The target, an MmcQ/YjbR family DNA-binding protein from an unclassified Pelagibacterium (possibly one domain of it): MTWEELVALALSFPGVVESTSYGTPAIKLGTKFLLRLREPDIIALQRPSMDERDMLLEVEADLFFITDHYRDYPYVLVRLDNLAPDHFRSLFETIWREKATKAQLAAYKSQ

The starting binder, a nanobody of 113 residues: DVQLVESGGGLVQPGGSLRLSCAASESSRSKHHWAWYRQGPGEQRELVAVISATRKLRYADSVKGRFTISRDNAKNMVYLLMSNLRPEDTAVYYCNRLVFIPWGQGTQVTVSS

This is the structural model for those sequences.
């Protein structure tokens, strides 16, 4: 998928905004960080837990990776060209739900 | 706000089988990862089986070849088929989406002669 497609899909979730983080494009839920564009074709995507992050690195190793910087943080790196829109939606919804308010969850449910 | 209800546990003899079920209270527009965990007496909760959003599977070494995780997205259900059960499989079993919370009440599995 492209960054533009990713942004459009992410903005369909209640409370999600475009922003910047350390001079790069980012997607946040209000002020809560969710993901950023680290390279023109690579995102860093927050995961809901280290358990889920480690599962992705094990069972989806052809898609997800990390650098040593992320070893102890719940993030995965992924190349946008290798990420299907439906797969991104699943990963994004999971982290969005963990951080969403009750009002945001209700708004999502009613869409 | 998701509620998880585990069921299908019980008392079974060694070598027996059980099928656990997990119902989630909400439907979702997206496919989720699902996992089964278990916690034996005085033990920490351990990951037993995973089915990813893209249907890739992972099992703890202690259950490989004996347990099968599956899901039915239309019914919003996840299952754990447990075969050739052993006394060390005795635990409360929980389902989760690999997130911090919430945990359901779990379902007790007791393997005893």
């Amino acid at each position: 998928m492209t960054w533009e497609e990713l942004v459009a899909l992410a903005l369909s979730f209640p409370g999600v905004v475009e922003s910047t983080s350390y001079g790069t494009p980012a997607i946040k839920l209000g002020t809560k960080f969710l993901l950023r564009l680290r390279e023109p074709d690579i995102i860093a995507l927050q995961r809901p837990s280290m358990d889920e992050r480690d599962m992705l690195l094990e069972v989806e190793a052809d898609l997800f990776f990390i650098t040593d910087h992320y070893r102890d943080y719940p993030y995965v790196l992924v190349r946008l060209d290798n990420l299907a829109p439906d797969h991104f939606r699943s990963l994004f919804e999971t982290i969005w739900r963990e951080k969403a308010t009750k009002a945001q969850l209700a708004a999502y449910k009613s869409q | 706000d998701v509620q998880l209800v585990e069921s299908g546990g019980g008392l079974v003899q060694p070598g027996g089988s059980l099928r656990l079920s997990c119902a989630a209270s909400e439907s979702s527009r997206s496919k989720h990862h699902w996992a089964w965990y278990r916690q034996g007496p005085g033990e920490q909760r351990e990951l037993v089986a995973v089915i990813s959003a893209t249907r890739k599977l992972r099992y703890a070494d202690s259950v490989k070849g004996r347990f099968t995780i599956s899901r039915d997205n239309a019914k919003n259900m996840v299952y754990l088929l447990m075969s050739n059960l052993r006394p060390e499989d005795t635990a409360v079993y929980y389902c989760n989406r690999l997130v911090f919370i919430p945990w359901g009440q779990g379902t007790q599995v007791t393997v005893s002669s």

The site was mostly helical and rich in glutamate. On the target, one stretch ran from Pro48 to Glu60, with Met55 and Val59 offering nonpolar surface among the acids. Another ran from His87 to Glu98, and Tyr108 and Gln111 lay near the C-terminus. The nanobody's CDR1 loop reached from target Glu52 across Ser90 and Glu93 to that C-terminal region, CDR2 covered Met55 through Glu60, and CDR3 lay against Pro48, Ser49, Glu52 and Met55. Residues were numbered sequentially along each chain, without an antibody numbering scheme.

Nothing here was measured: every structure was computed, and every effect on binding was a judgment drawn from the modelled interface. Each variant was made from the current lead, the best design up to that point, and compared with it.

The first replacement, Ser52Asp in CDR2, was strongly disfavored by the calculation. The binder's serine had formed a hydrogen bond with target Glu60, whereas the variant could not be placed on the target with confidence. A hydroxyl can donate a hydrogen bond to a carboxylate, but an ionized aspartate cannot, and it probably introduced repulsion at this acidic patch.

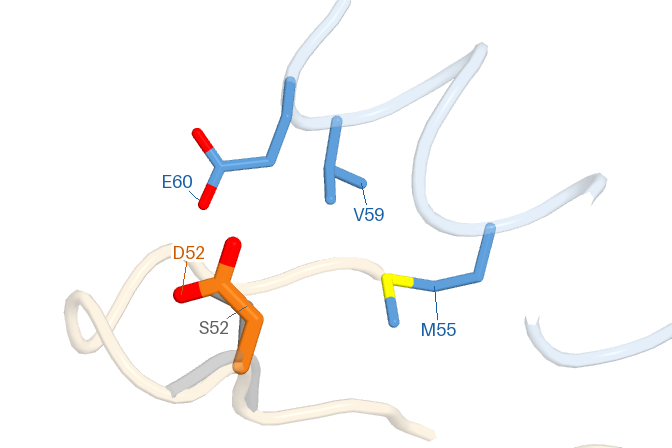
Ser52Asp near target Met55, Val59 and Glu60, with the variant laid onto the earlier pose; in the close-ups the old side chain is gray, the new one orange and the target's residues blue. These views use one predicted model apiece and draw its polar contacts as dashes; the text counts only contacts that most of the models share.

Ala53Ser + Arg58Lys, both in CDR2, was predicted to stabilize the complex and became the current lead. Binder Ala53 had grazed target Ser90, and the serine grazed His87 instead. Lys58 did what the arginine had done, packing against target Glu58 and Val59 and forming a salt bridge with Glu58. Both basic side chains suited this spot, having a nonpolar stem and a positive tip. Such similar contacts did not explain the gain, and neither replacement could be credited alone.

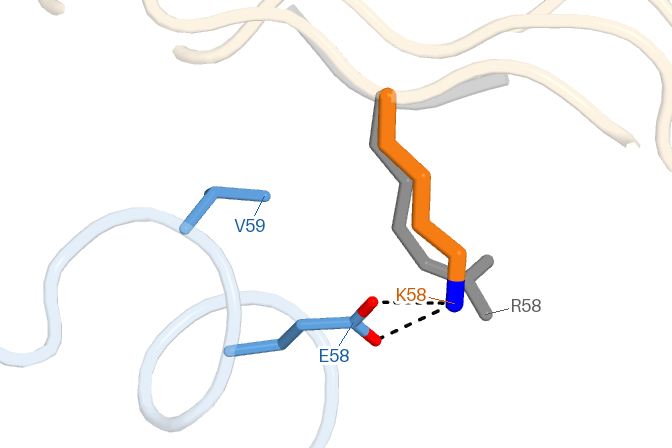
Arg58Lys beside target Glu58 and Val59.

The calculation went heavily against Leu57Thr + Val99Phe. In the current lead, CDR2's Leu57 had only brushed target Val59, while CDR3's Val99 had packed against Pro48. No reliable binding mode emerged for the variant. The change at the firmer contact was the more obvious suspect, but this pair could not separate the effects.

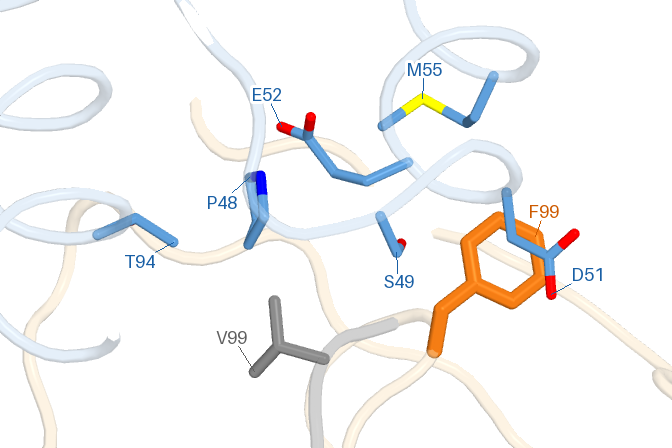
Val99Phe laid onto the earlier pose, with target Pro48, Ser49, Glu52 and their neighbors.

His32Tyr + Phe100Gln was predicted to destabilize the complex severely, and its placement was uncertain. Both original residues were marginal in the current lead: CDR1's His32 just reached target Thr94, and CDR3's Phe100, which had rested on Pro48 and Ser49 at the start, now just reached Glu98. Losing such faint contacts hardly accounted for the result, so the incoming side chains may have been the difficulty.

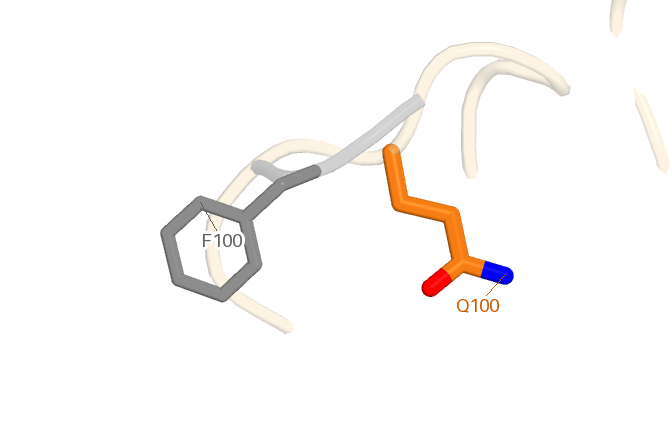
Phe100Gln laid onto the earlier pose, with no target residue close enough to be drawn.

Ser28Lys in CDR1 was also strongly disfavored. The serine had hydrogen bonded to target Glu93. The lysine instead packed against target Tyr108 and Lys109 and hydrogen bonded to their backbone. Elsewhere, binder Ser53 gained a hydrogen bond to target His87, and binder Val99 gained packing on Thr94. However, the neighboring binder Arg29 lost its packing on Tyr108 and its bonds to the backbone of Tyr108 and Gln111. The long lysine seemed to have displaced the arginine while abandoning Glu93, a reminder that new contacts can cost more than they bring.

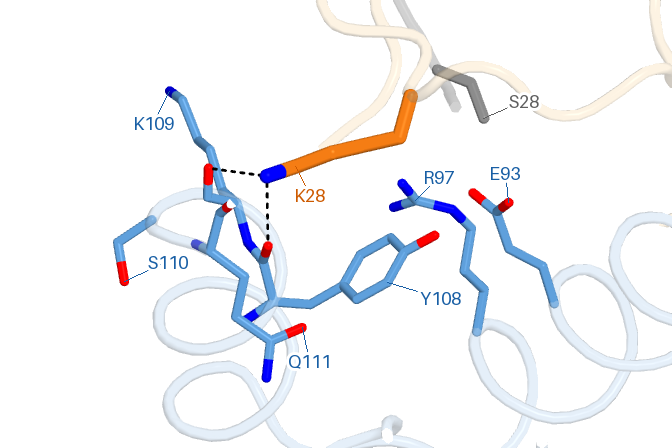
Ser28Lys with target Glu93, Arg97 and the stretch from Tyr108 to Gln111.

Val99Phe on its own was predicted to be highly destabilizing. The valine's packing against target Pro48 gave way to a complex with no dependable arrangement. This replacement was therefore sufficient to explain the earlier result with Leu57Thr, whose own effect remained unknown. Valine and phenylalanine are both hydrophobic, so size and shape were the likely problem.

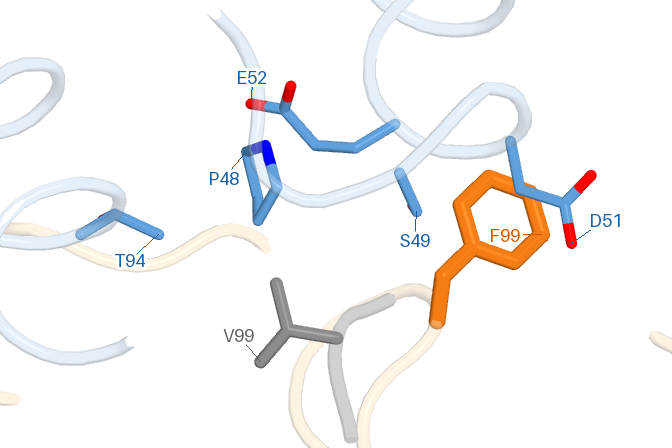
Val99Phe laid onto the earlier pose, near target Pro48, Ser49, Asp51, Glu52 and Thr94.

With Ser30Arg in CDR1, the calculation again turned sharply against the variant. The binder's serine had nestled against target Ser90 and Glu93, hydrogen bonding to Glu93 through both its backbone and its side chain. The arginine variant had no trustworthy pose. Although a positive charge might seem a good partner for glutamate, this close approach to the helix probably left no room for so long a residue.

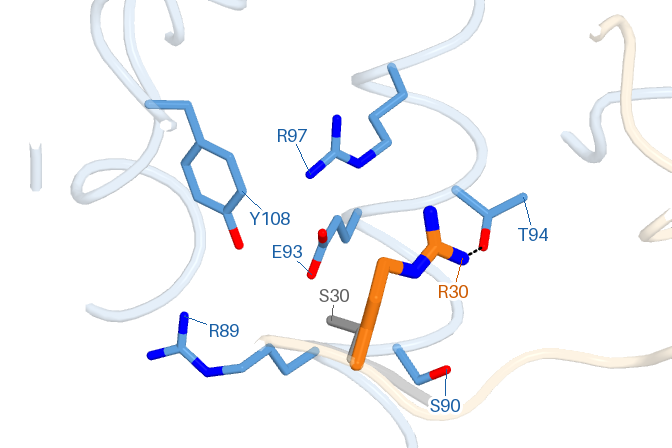
Ser30Arg among target Arg89, Ser90, Glu93, Thr94, Arg97 and Tyr108.

Val50Met + Ser53Asn in CDR2 was disfavored by a wide margin. Binder Val50 had packed on target Met55, and Ser53 had lain at the fringe of His87. Both side chains grew, and the modelled complex became uncertain. Crowding near Met55 was plausible, but the asparagine could also have been responsible.

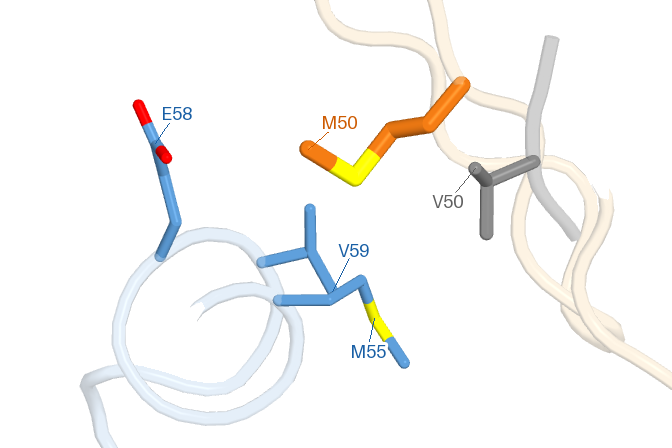
Val50Met beside target Met55, Glu58 and Val59.

A large destabilization was predicted for His33Trp in CDR1. The histidine had combined a hydrogen bond to target Glu52 with packing against Glu52 and Met55, and the tryptophan variant found no convincing fit. A small polar ring suited this boundary between an acid and a hydrophobic residue. The larger indole can also donate a hydrogen bond, but presumably could not do so in the same space.

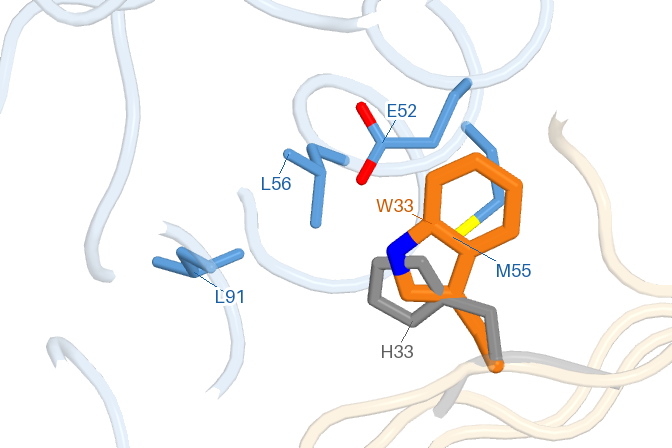
His33Trp laid onto the earlier pose, with target Glu52, Met55, Leu56 and Leu91.

Lys31Gly in CDR1 was disfavored, though less drastically. The lysine had hydrogen bonded to target Ser90 through its own backbone. Glycine kept only a glancing contact with Ser90, and new packing of binder Ser30 on target Arg89 did not compensate. Because the lost bond belonged to the main chain, the likely cause was a change in loop shape or flexibility. A side chain can matter even when the backbone makes the contact.

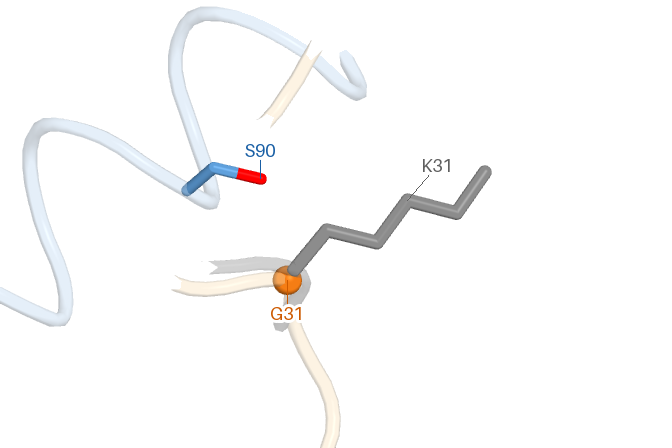
Lys31Gly beside target Ser90.

Phe100Asn in CDR3 was strongly favored by the calculation and became the current lead, retaining Ser53 and Lys58. Where the phenylalanine had merely skimmed target Glu98, the asparagine hydrogen bonded to the backbone of Pro48. Binder Glu26 also gained a salt bridge with target Lys109, far along the interface. Exchanging an underused hydrophobic ring for a short amide seemed to anchor CDR3 to the target's loop, and may have let the whole binder settle differently.

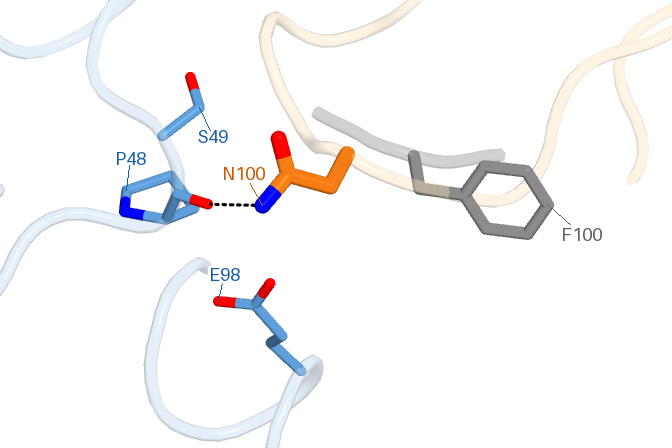
Phe100Asn with target Pro48, Ser49 and Glu98.

On this new background, His32Tyr + Val99Phe was predicted to destabilize the complex greatly. Binder His32 now packed against target Glu93 and hydrogen bonded to Thr94, while Val99 still rested on Pro48. The variant could not be positioned reliably. Since Val99Phe had already been damaging alone, the result said little about the tyrosine.

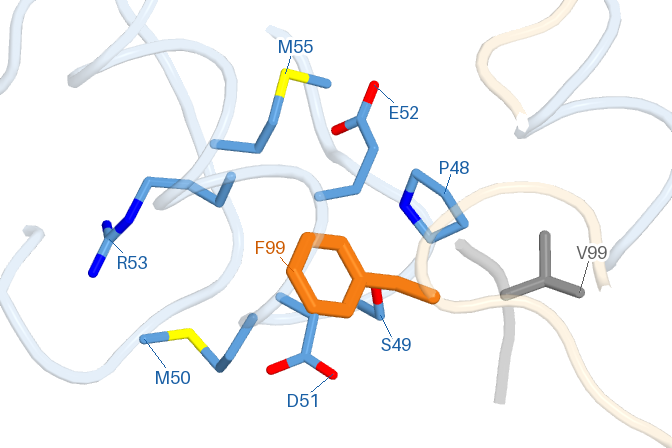
Val99Phe laid onto the earlier pose, facing target Pro48 through Arg53 and Met55.

Arg29Leu + Lys58Asn was heavily disfavored. In CDR1, Arg29 had packed on target Tyr108 and Gln111 and hydrogen bonded to the Tyr108 backbone, but the leucine made no lasting contact. In CDR2, Lys58 had packed and formed a salt bridge with target Glu58, whereas the asparagine only packed on Val59. Binder Ser28 and Ser30 also lost their hydrogen bonds to target Glu93, and Ser30 came away from Ser90. Removing long, positive side chains at separate parts of the site apparently loosened the binder's hold, though the share due to each was unresolved.

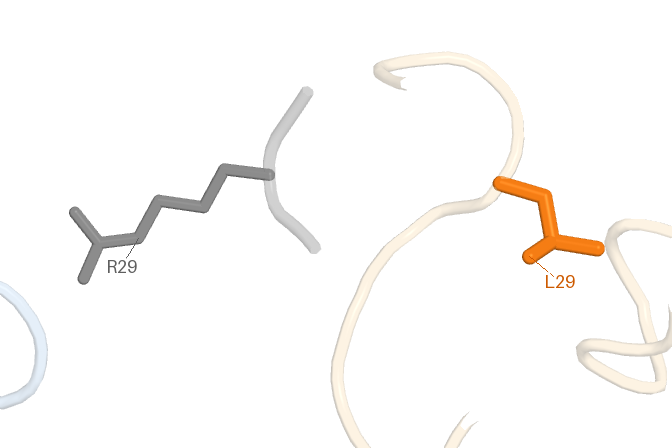
Arg29Leu, with the old binder laid onto the new pose and no target residue close enough to be drawn.

The calculation strongly disfavored His32Tyr + His33Trp. These adjacent binder histidines had served different parts of the target, His32 meeting Glu93 and Thr94, and His33 meeting Glu52 and Met55. With both rings enlarged, no credible pose remained. The tryptophan alone could have accounted for this, so His32Tyr again could not be judged separately.

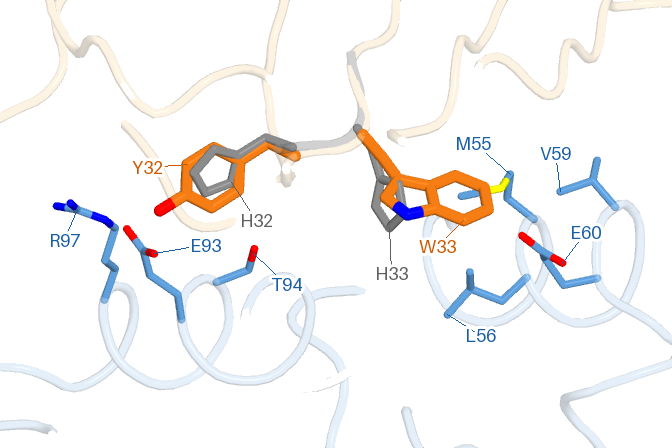
His32Tyr + His33Trp laid onto the earlier pose, with target residues including Met55, Leu56, Glu93 and Thr94.

His33Trp alone, now alongside Asn100, was once more predicted to be very destabilizing. The histidine's hydrogen bond to target Glu52 and its packing on Glu52 and Met55 were replaced by an ill-defined complex. The improvement in CDR3 had evidently made this position no more tolerant of a bulky ring.

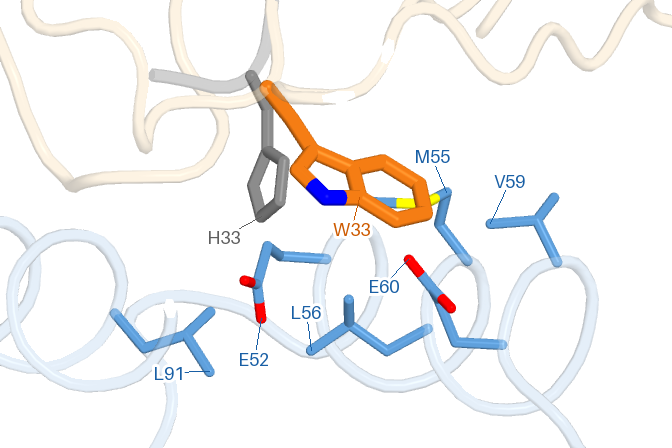
His33Trp laid onto the earlier pose, among target residues including Glu52, Met55 and Leu56.

Asn100Gln lost much ground in the calculation, being strongly disfavored. The binder's asparagine had bonded to the backbone of target Pro48, but the glutamine variant had no secure placement. The two residues carry the same amide and differ by one methylene, which suggested that reach and geometry mattered more than polarity alone. Glutamine here was also enough to account for the earlier result with His32Tyr + Phe100Gln.

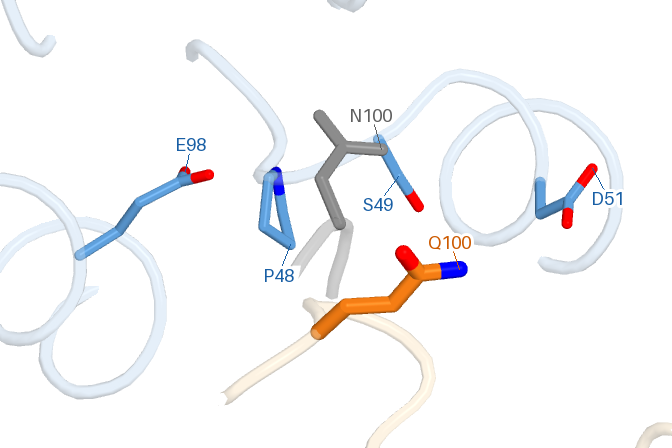
Asn100Gln laid onto the earlier pose, near target Pro48, Ser49, Asp51 and Glu98.

Val99Phe, made singly on the current lead, was predicted to destabilize the complex markedly. As before, the valine had packed on target Pro48, and the phenylalanine left the binding mode unresolved. The outcome was the same whether phenylalanine or asparagine followed at binder position 100, pointing to a poor fit at position 99 itself.

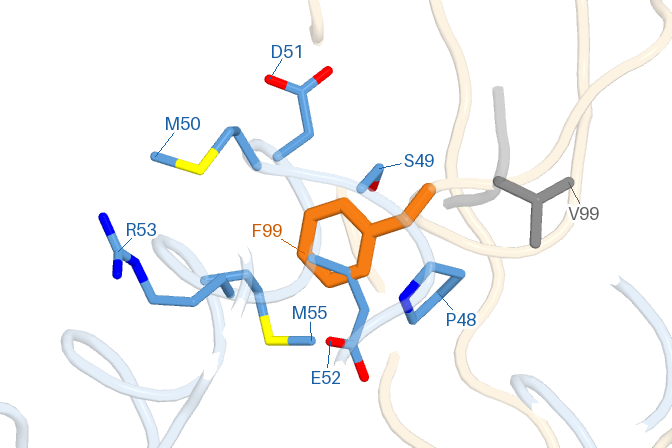
Val99Phe laid onto the earlier pose, with target residues including Pro48, Asp51, Glu52 and Met55.

For Leu98Gly in CDR3, the predicted destabilization was likewise large. The leucine had packed against target Glu52 and Met55 while its backbone hydrogen bonded to Ser49. The glycine variant could not be modelled on the target with any assurance. Deleting the side chain removed nonpolar cover from Met55 and probably loosened the backbone that met Ser49.

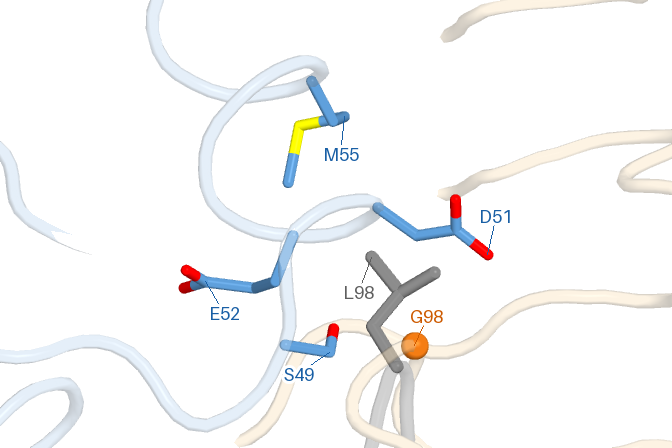
Leu98Gly with target Ser49, Asp51, Glu52 and Met55.

Thr54Ser in CDR2 was disfavored by the calculation, plainly but not severely. The serine preserved the threonine's hydrogen bond to target Glu60 but lost its packing on His87. Nearby, binder Lys56 exchanged its salt bridge with Glu60 for packing alone. Threonine's methyl group thus appeared to supply a contact of its own and to help hold the loop in place.

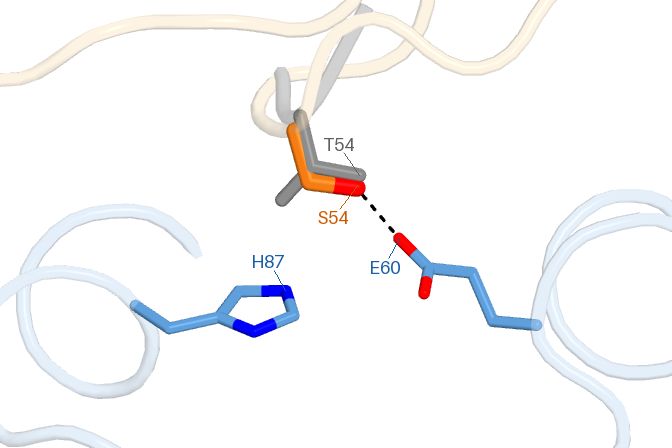
Thr54Ser with target Glu60 and His87.

The best design overall was the Phe100Asn variant, which carried Ala53Ser + Arg58Lys + Phe100Asn relative to the start. It was strongly favored over the starting nanobody, and its predicted interface was confident. The framework contributed as well, with binder Asp1 forming a salt bridge to target Arg97 and binder Tyr37 hydrogen bonding to Asp51. One possible strain remained, as the binder's Arg97 lay close to the target's like-charged Arg97.

The final sequence: DVQLVESGGGLVQPGGSLRLSCAASESSRSKHHWAWYRQGPGEQRELVAVISSTRKLKYADSVKGRFTISRDNAKNMVYLLMSNLRPEDTAVYYCNRLVNIPWGQGTQVTVSS

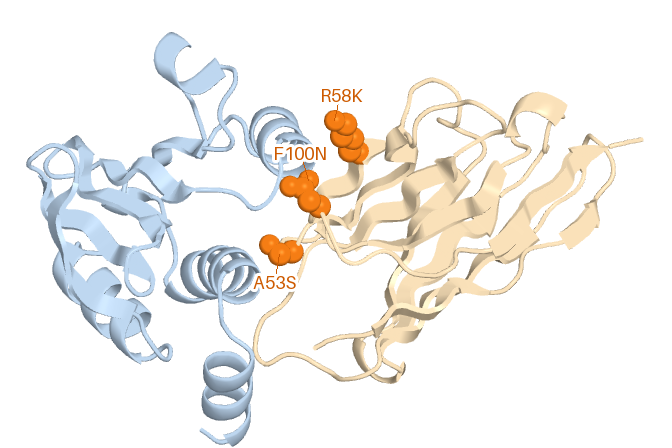
The whole final complex, with the target pale blue, the binder pale orange and the side chains that differ from the start as orange spheres.

Taken together, the predictions favored a binder that fitted this target closely with modestly sized side chains. Around target Glu52 and Met55, that meant a small hydrogen-bonding ring at binder His33 and aliphatic packing from Leu98 and Val50. At the target's Pro48 loop, it meant compact Val99 and the short amide of Asn100. Along target Ser90, Glu93 and Thr94, the favored designs kept small hydroxyls at binder positions 28 and 30, histidine at 32 and the backbone bond of Lys31.

Long, positive side chains belonged at the edges, with binder Arg29 against target Tyr108 and Gln111, Lys56 at Glu60, and a basic residue at position 58 facing Glu58. Binder Thr54 offered both a hydroxyl for target Glu60 and packing for His87. The predictions argued against an acid at binder position 52, long basic residues at 28 or 30, larger aromatic rings at 33 or 99, glutamine at 100, and glycine at 31 or 98, where the backbone met the target.